The starting design is a 73-residue minibinder that lays its fourth strand alongside a strand of a bacterial aldo/keto reductase, with its two helices resting nearby. All structures and outcomes here are computed, and none is measured experimentally.

Target: MQYTTLGRTGLAVSRLAFGAMTFTSGDRSIGSIYKTDADVADALVGEALDAGVNFFDTADAYASGQSETILGQVLKARRNEVVIASKVGFRTGTPLGQAGLSRRHILWSVEQSLKRIATDWIDVYIVHKEDPFTPIEETLSALDAVVRAGKVRYIGFSNWSAWKVAAALEIQKANGLALSRTDRCTTRCSVATSSATWFQ

Starting design: SAEELVKSLAPNADVYLEPAPDDPDVDILTFRNKDTGEEYQTFLITDDDPDYVTIFPLGPPPAKIFLELVRRR

The two are predicted to dock like this:
Amino acid sequence: MQYTTLGRTGLAVSRLAFGAMTFTSGDRSIGSIYKTDADVADALVGEALDAGVNFFDTADAYASGQSETILGQVLKARRNEVVIASKVGFRTGTPLGQAGLSRRHILWSVEQSLKRIATDWIDVYIVHKEDPFTPIEETLSALDAVVRAGKVRYIGFSNWSAWKVAAALEIQKANGLALSRTDRCTTRCSVATSSATWFQ
Amino acid sequence: SAEELVKSLAPNADVYLEPAPDDPDVDILTFRNKDTGEEYQTFLITDDDPDYVTIFPLGPPPAKIFLELVRRR
Repeated sequence: MQYTTLGRTGLAVSRLAFGAMTFTSGDRSIGSIYKTDADVADALVGEALDAGVNFFDTADAYASGQSETILGQVLKARRNEVVIASKVGFRTGTPLGQAGLSRRHILWSVEQSLKRIATDWIDVYIVHKEDPFTPIEETLSALDAVVRAGKVRYIGFSNWSAWKVAAALEIQKANGLALSRTDRCTTRCSVATSSATWFQ
Repeated sequence: SAEELVKSLAPNADVYLEPAPDDPDVDILTFRNKDTGEEYQTFLITDDDPDYVTIFPLGPPPAKIFLELVRRR
């Protein structure tokens, strides 16, 4: 297995990461993606660990939170040996406010993710998409608050335009906020990571 | 590229990428063991400049097969 440091961090990760998006305890609403139950998930994660994978990816929105719950269960005995990334921003419920990147939603969603994963911290907490309705300063201040509270170790962006990432970094520097350390942007994953198809 | 990274991580496999039929932003990643000809599928979301690649298993666990391919050293 090959290893690297994650973005602008000292965090050593395997160059092959395990995505838990397929993990479900009942939600099979996404017809293009096979859903993996807890027993199958345990076997797959065990094989990944044996192969030297230490980097596991989930999100609050994956299978209505079932992905986070299953991943936490199967990694429980080895939590200190692995890096867990999770995400916030896509809709997680029918209440109007259970989506986006407002301070209220970020502070609530990180607590729900910690509870589902059954852990005291998330290594990497990623804003999953842009929120055009929330001022970026509010989002960044909320992310700083969850880092300072010791609930997440690092923060990052996914599917943000490069100029917004650059603007976010300058705002974080100017205000002494926790800096975003990882950034992911792909031309082919915008629809899949936008996950309008995930919640239909 | 994510394809080049995956190939470097699985030296004993042929690697194929094809767009998913139902989602053009998702690629189906197929590993073919060079010795046995066995094929295993996952999907990935393509990243233009990846430090790492994320894969998502498709279906029931294959009998340790595609992770064995990446461990073969």

Binder Val53 and Ile55 form backbone hydrogen bonds with target Arg15, Ala17 and Gly19. The binder's first helix leans on target Gln2, Arg15 and Leu16, and its second covers the target helix from Leu44 to Ala51. Below, replaced residues are always the binder's, and the partners they touch are the target's.

The first design changes aspartate 51 to arginine, isoleucine 55 to glutamate and arginine 71 to glutamine. Asp51 has a backbone hydrogen bond to Arg15, Ile55 rests against Leu16, and Arg71 against Asp50. Predicted binding is greatly reduced, and the binder finds no reliable placement. A positive charge near Arg15 and a carboxylate beside hydrophobic Leu16 are both plausible causes.

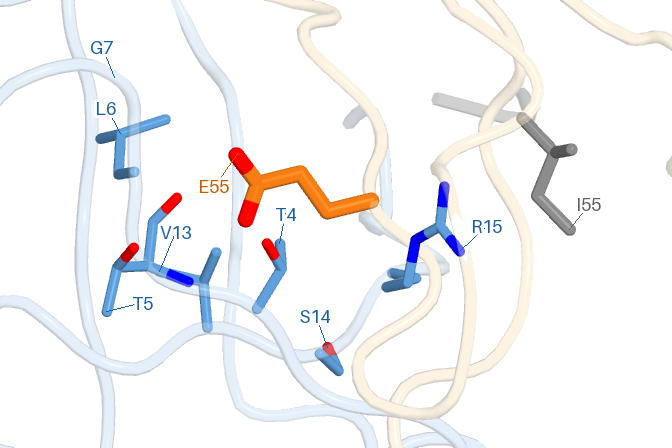
Isoleucine 55 (gray) to glutamate (orange), overlaid on the earlier pose, with target residues including Leu6, Val13 and Arg15 in blue. In every panel, a dashed line is a polar contact in that particular model; some don't hold up in repeat predictions, and the text doesn't count them.

The next design changes aspartate 23 to asparagine, aspartate 51 to glutamate and threonine 54 to phenylalanine. The originals graze Ala192, bond to Arg15 and lie against Ala17, respectively. It underperforms the start in silico. Its placement is uncertain, so contacts cannot explain the loss.

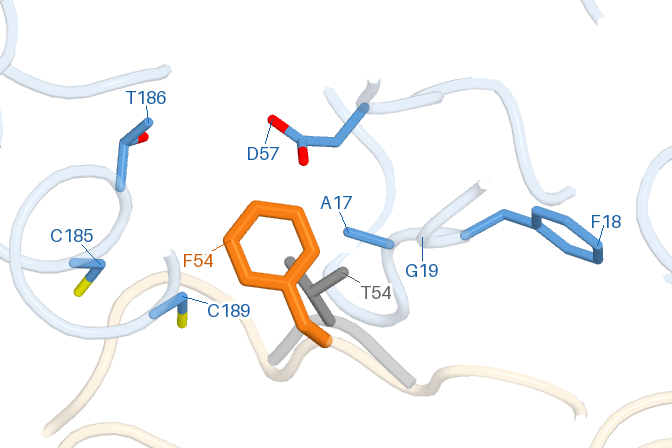
Threonine 54 to phenylalanine, near target Ala17, Gly19 and Cys185.

Again from the start come aspartate 14 to glutamate, tyrosine 52 to isoleucine and leucine 67 to phenylalanine. Asp14 has no stable partner, Tyr52 sits among Leu6, Arg15, Ala17, Phe55 and Arg184, and Leu67 meets Glu47, Ala48 and Ala51. The modelled interaction gets much stronger, making this the running best. Phe67 keeps those helix contacts and also reaches Leu16 and Phe18, while Ile52 loses a hydrogen bond to Arg184. The ring at 67 probably fills a hydrophobic gap, though its effect is not isolated.

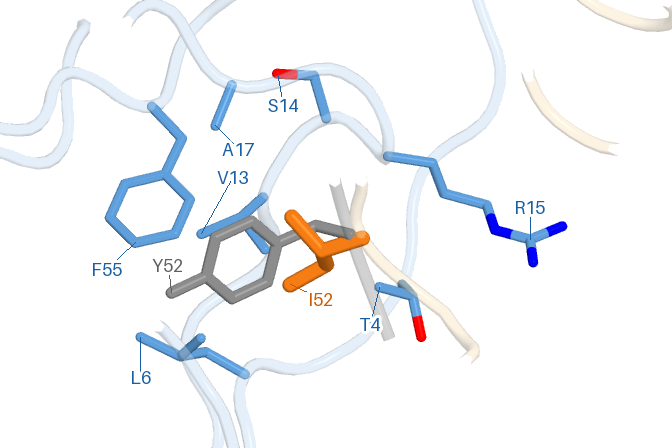
Tyrosine 52 to isoleucine, among target Thr4, Val13, Arg15 and Phe55.

On that base, a design changes isoleucine 55 to leucine, leucine 58 to alanine and proline 61 to glutamate. Ile55 touches Leu16, Leu58 touches Phe199, and Pro61 now has no lasting contact. Predicted binding is improved, and all three replacements carry forward. Leu55 preserves the strand pairing, while Ala58 and Glu61 have no steady partners. The gain may be indirect, since binder Asp25 settles against Arg188 and binder Pro57 against Leu44.

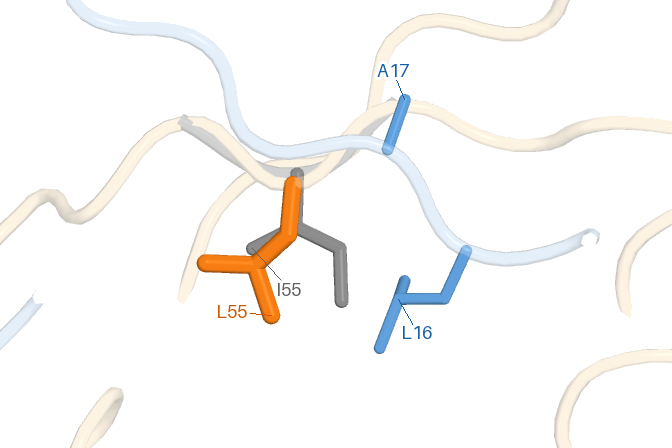
Isoleucine 55 to leucine, beside target Leu16 and Ala17.

Next come aspartate 22 to tryptophan, phenylalanine 43 to serine, phenylalanine 67 to valine and arginine 71 to tyrosine. Asp22 meets Trp198, Phe43 brushes Phe199, Phe67 bridges the target's strand and helix, and Arg71 forms a salt bridge with Glu47. The set is expected to hurt badly. The binder shifts, Val67 only skims Glu47, and the other three hold no contact. Valine is probably too short to stand in for the ring.

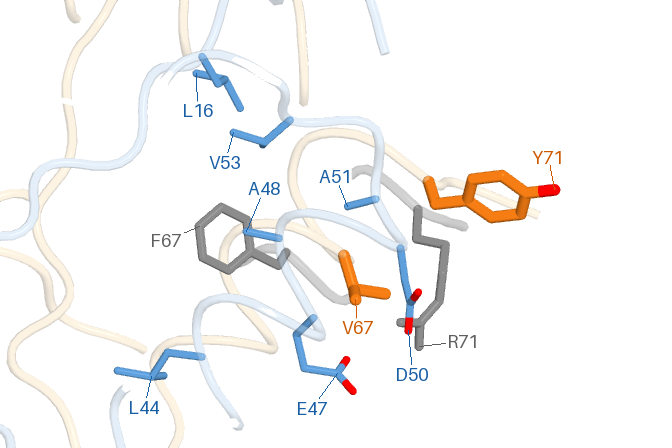
Phenylalanine 67 to valine and arginine 71 to tyrosine, facing target Leu16, Glu47 and Ala51.

Another design changes leucine 5 to valine, serine 8 to aspartate, valine 26 to leucine and phenylalanine 43 to lysine. Leu5 lies on Arg15, Ser8 hydrogen-bonds to Gln2, Val26 is unengaged, and Phe43 grazes Phe199. Predicted binding is essentially unchanged, so the running best stays. In a shifted pose, Asp8 forms a salt bridge with Arg15 and Leu26 reaches Trp198, gains perhaps offset by lost contacts with Arg188, Arg184 and Leu44.

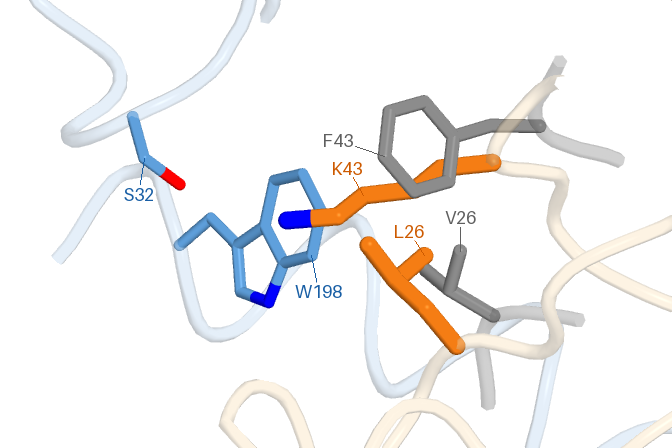
Valine 26 to leucine and phenylalanine 43 to lysine near target Ser32 and Trp198, with the old binder overlaid on the new pose.

Leucine 5 to valine is then combined with leucine 55 to tryptophan, alanine 58 to proline and arginine 73 to glutamine. Leu5 contacts Arg15, Leu55 pairs with Ala17 and Gly19, Ala58 is free, and Arg73 bonds to the Met1 backbone. The modelled interaction gets weaker. Trp55 keeps the pairing and touches Leu16, but binder Phe67 loses Phe18, suggesting that the bulky indole disturbs nearby packing.

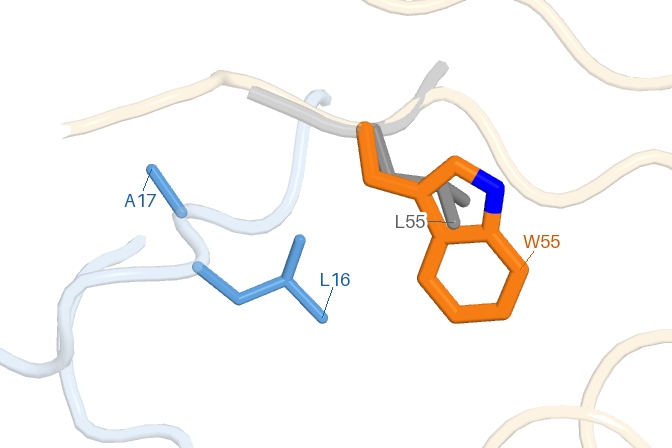
Leucine 55 to tryptophan, beside target Leu16 and Ala17.

The following design changes phenylalanine 56 to leucine, valine 70 to glutamate and arginine 71 to lysine. Phe56 covers Gly19 and Met21, Val70 meets Ala51, and Arg71 engages Glu47, Asp50 and Ala51. It underperforms the running best by a wide margin in silico. Leu56 retains its partners, but the pose moves, Glu70 hardly reaches Ala51 and Lys71 disengages. A charge at 70 may suit this nonpolar spot poorly.

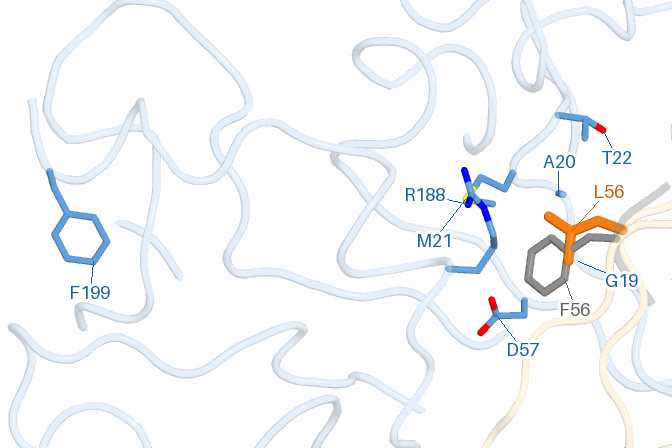
Phenylalanine 56 to leucine, near target Gly19, Met21 and Thr22.

Aspartate 51 to glutamate comes next, with proline 57 to glutamate and arginine 71 to isoleucine. Asp51 and Arg71 form salt bridges with Arg15 and Glu47, respectively, and Pro57 nestles against Phe18 and Leu44. Together they are predicted to be harmful. Glu51 keeps its bridge, Ile71 cannot form one, and Glu57 trades Phe18 for hydrogen bonds to Thr22 and Thr36. The new polar contacts apparently do not repay the losses.

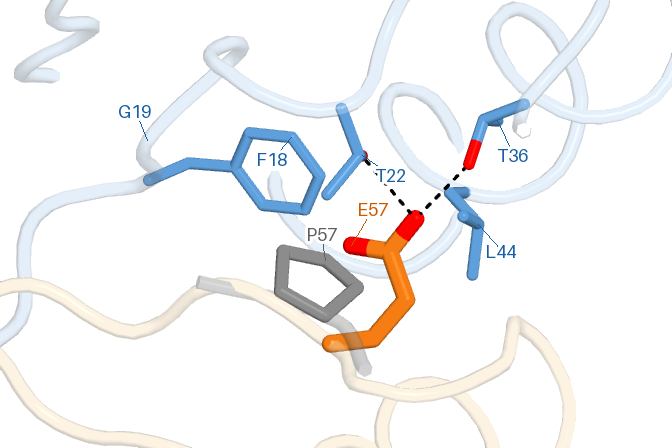
Proline 57 to glutamate, among target Phe18, Thr22, Thr36 and Leu44.

A further design changes phenylalanine 43 to tryptophan, isoleucine 52 to threonine and phenylalanine 56 to tryptophan. Phe43 skims Phe199, Ile52 touches Thr4, Val13, Arg15 and Phe55, and Phe56 covers Gly19 and Met21. The combination is predicted to be harmless but is not kept. Trp43 meets Ser195, Ala196 and Phe199, and Trp56 meets Met21, Thr22, Ile33 and Thr187. Thr52 retains only Arg15, so packing gained and lost may cancel.

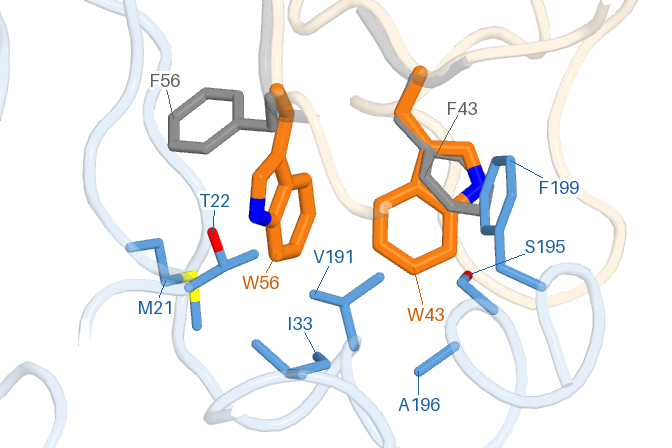
Phenylalanines 43 and 56 to tryptophan, with target Met21, Ile33, Ser195 and Phe199.

In the helices, a design changes leucine 5 to glutamate, serine 8 to asparagine and phenylalanine 67 to asparagine. The old residues contact Arg15, Gln2 and the patch around Leu16 and Ala48, respectively. Predicted binding is sharply reduced. The binder moves, Glu5 and Asn8 lose touch, and Asn67 merely brushes Glu47. Both helices probably lose their hydrophobic footing.

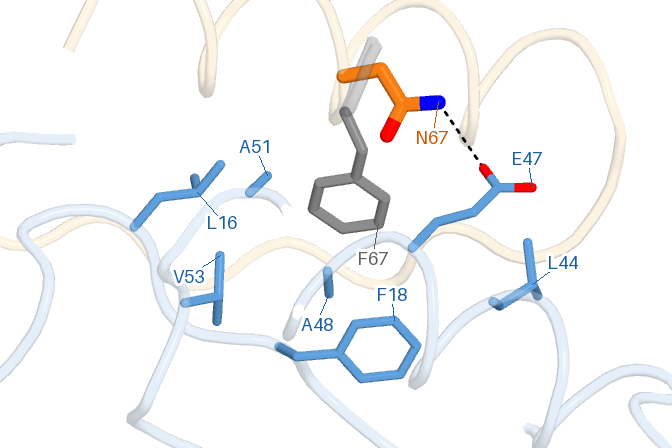
Phenylalanine 67 to asparagine, facing target Leu16, Phe18 and Glu47.

The next replacements are leucine 5 to arginine, valine 53 to tyrosine and threonine 54 to tyrosine. Leu5 rests on Arg15, Val53 pairs with Arg15 and Ala17, and Thr54 touches Ala17 and hydrogen-bonds to Arg184. The modelled interaction gets much weaker. Strand pairing survives and Tyr54 adds Phe55 and Asp57, but the Arg184 bond disappears and binder Arg5 and Ile52 are off Arg15. Charge repulsion or crowding could be responsible.

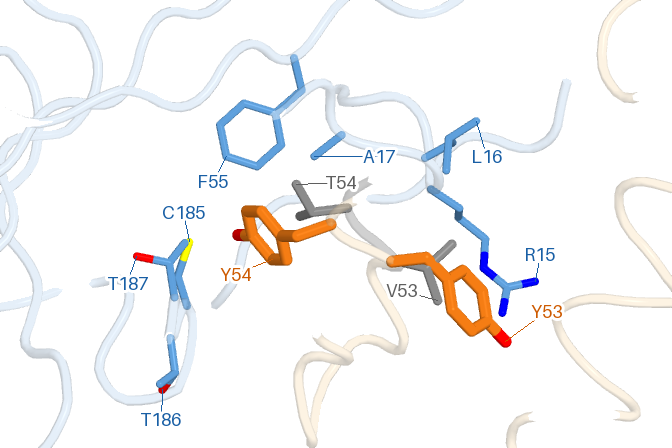
Valine 53 and threonine 54 to tyrosine, along target Arg15, Ala17 and Phe55.

Another design changes phenylalanine 43 to methionine, aspartate 49 to alanine and arginine 73 to isoleucine. Phe43 and Asp49 lightly touch Phe199 and Gly7, and Arg73 bonds to Met1. This is expected to hurt considerably. Met43 finds Met21 and Ile73 lies against Met1 and Gln2, but the binder shifts and its first helix loses contacts with Gln2 and Arg15. The contacts do not reveal which replacement drives the move.

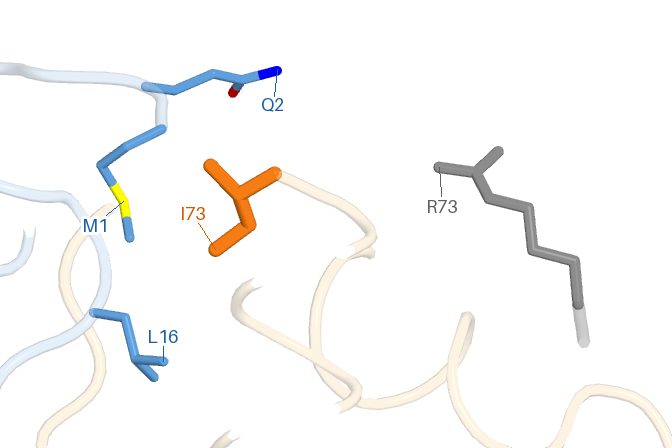
Arginine 73 to isoleucine near target Met1, Gln2 and Leu16, with the old binder overlaid on the new pose.

Then come aspartate 51 to glutamine, phenylalanine 56 to histidine, phenylalanine 67 to asparagine and valine 70 to leucine. Asp51 pairs with Arg15, Phe56 covers Gly19 and Met21, Phe67 spans strand and helix, and Val70 meets Ala51. The design greatly underperforms in silico. In an altered pose, His56 and Asn67 hydrogen-bond to Met21 and Glu47, and Leu70 adds Met1 and Leu16. These gains seemingly cannot make up for the ring at 67 and the salt bridge at 51.

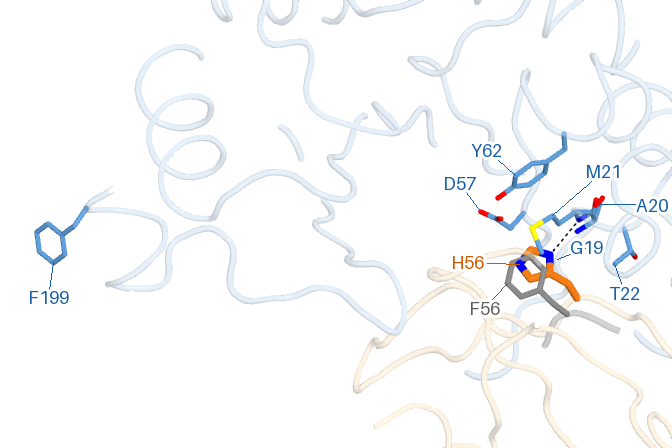
Phenylalanine 56 to histidine, near target Gly19, Met21 and Thr22.

The following design changes aspartate 35 to lysine, isoleucine 52 to tyrosine, arginine 71 to lysine and arginine 72 to glutamate. Asp35 and Arg72 lack stable partners, Ile52 sits by Arg15 and Phe55, and Arg71 pairs with Glu47. It outperforms the running best in silico and takes its place. The restored Tyr52 contacts Leu6, Arg15, Ala17 and Phe55 and hydrogen-bonds with Arg184 and Thr186, while Lys71 keeps Asp50 and Ala51 without the salt bridge. Tyrosine's reach is the likeliest explanation, although four residues change together.

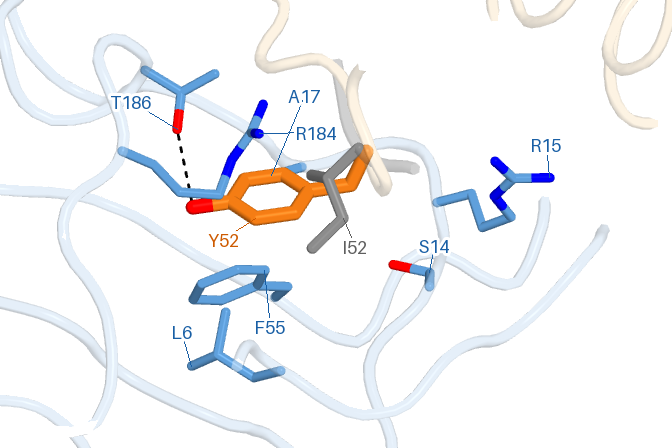
Isoleucine 52 to tyrosine, among target Leu6, Phe55, Arg184 and Thr186.

From there, a design changes serine 8 to leucine, aspartate 51 to glutamate, proline 60 to valine and phenylalanine 67 to lysine. Ser8 bonds to Gln2 and Asp51 to Arg15, Pro60 rests on Val40 and Leu44, and Phe67 occupies its hydrophobic patch. The set is predicted to be very harmful. The binder shifts, Val60 disengages, and Leu8 and Lys67 only graze Gln2 and Glu47. Lysine's charge probably fits poorly where the ring sat.

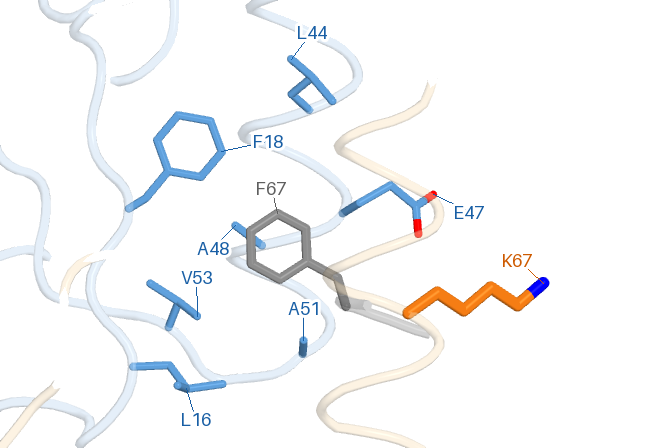
Phenylalanine 67 to lysine, facing target Leu16, Phe18 and Glu47.

The overall best is the design that restores Tyr52. It far outperforms the start in silico, has a confidently modelled interface, and carries the replacements Glu14, Lys35, Leu55, Ala58, Glu61, Phe67, Lys71 and Glu72.

Final design: SAEELVKSLAPNAEVYLEPAPDDPDVDILTFRNKKTGEEYQTFLITDDDPDYVTLFPAGPEPAKIFFELVKER

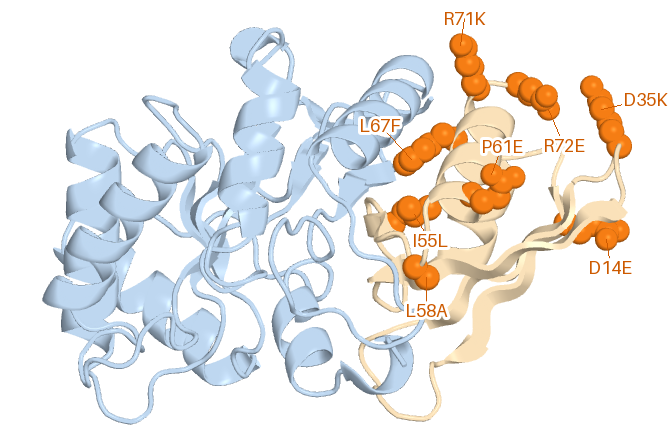
The final complex, with the target pale blue, the binder pale orange and side chains that differ from the start as orange spheres.

The predictions favor a binder whose positions 53 and 55 pair with the backbone of target Arg15, Ala17 and Gly19 while carrying aliphatic side chains such as valine and leucine. Two aromatic anchors appear to support this strand. Binder Phe67 links target Leu16 and Phe18 to the helix around Ala48, and binder Tyr52 combines packing with hydrogen bonds to target Arg184 and Thr186. Position 52 seems the more forgiving, since isoleucine and threonine are tolerated there. Around these, the favored designs keep nonpolar binder residues at 5, 56, 57, 60 and 70, and a small hydrogen-bonding residue at 8.

The predictions argue against small or polar residues at binder position 67, positive charge facing target Arg15, and large aromatics at binder positions 53 to 55. They also disfavor trading hydrophobic packing for extra hydrogen bonds. Because every design changes several residues, these preferences are inferred from patterns across the designs.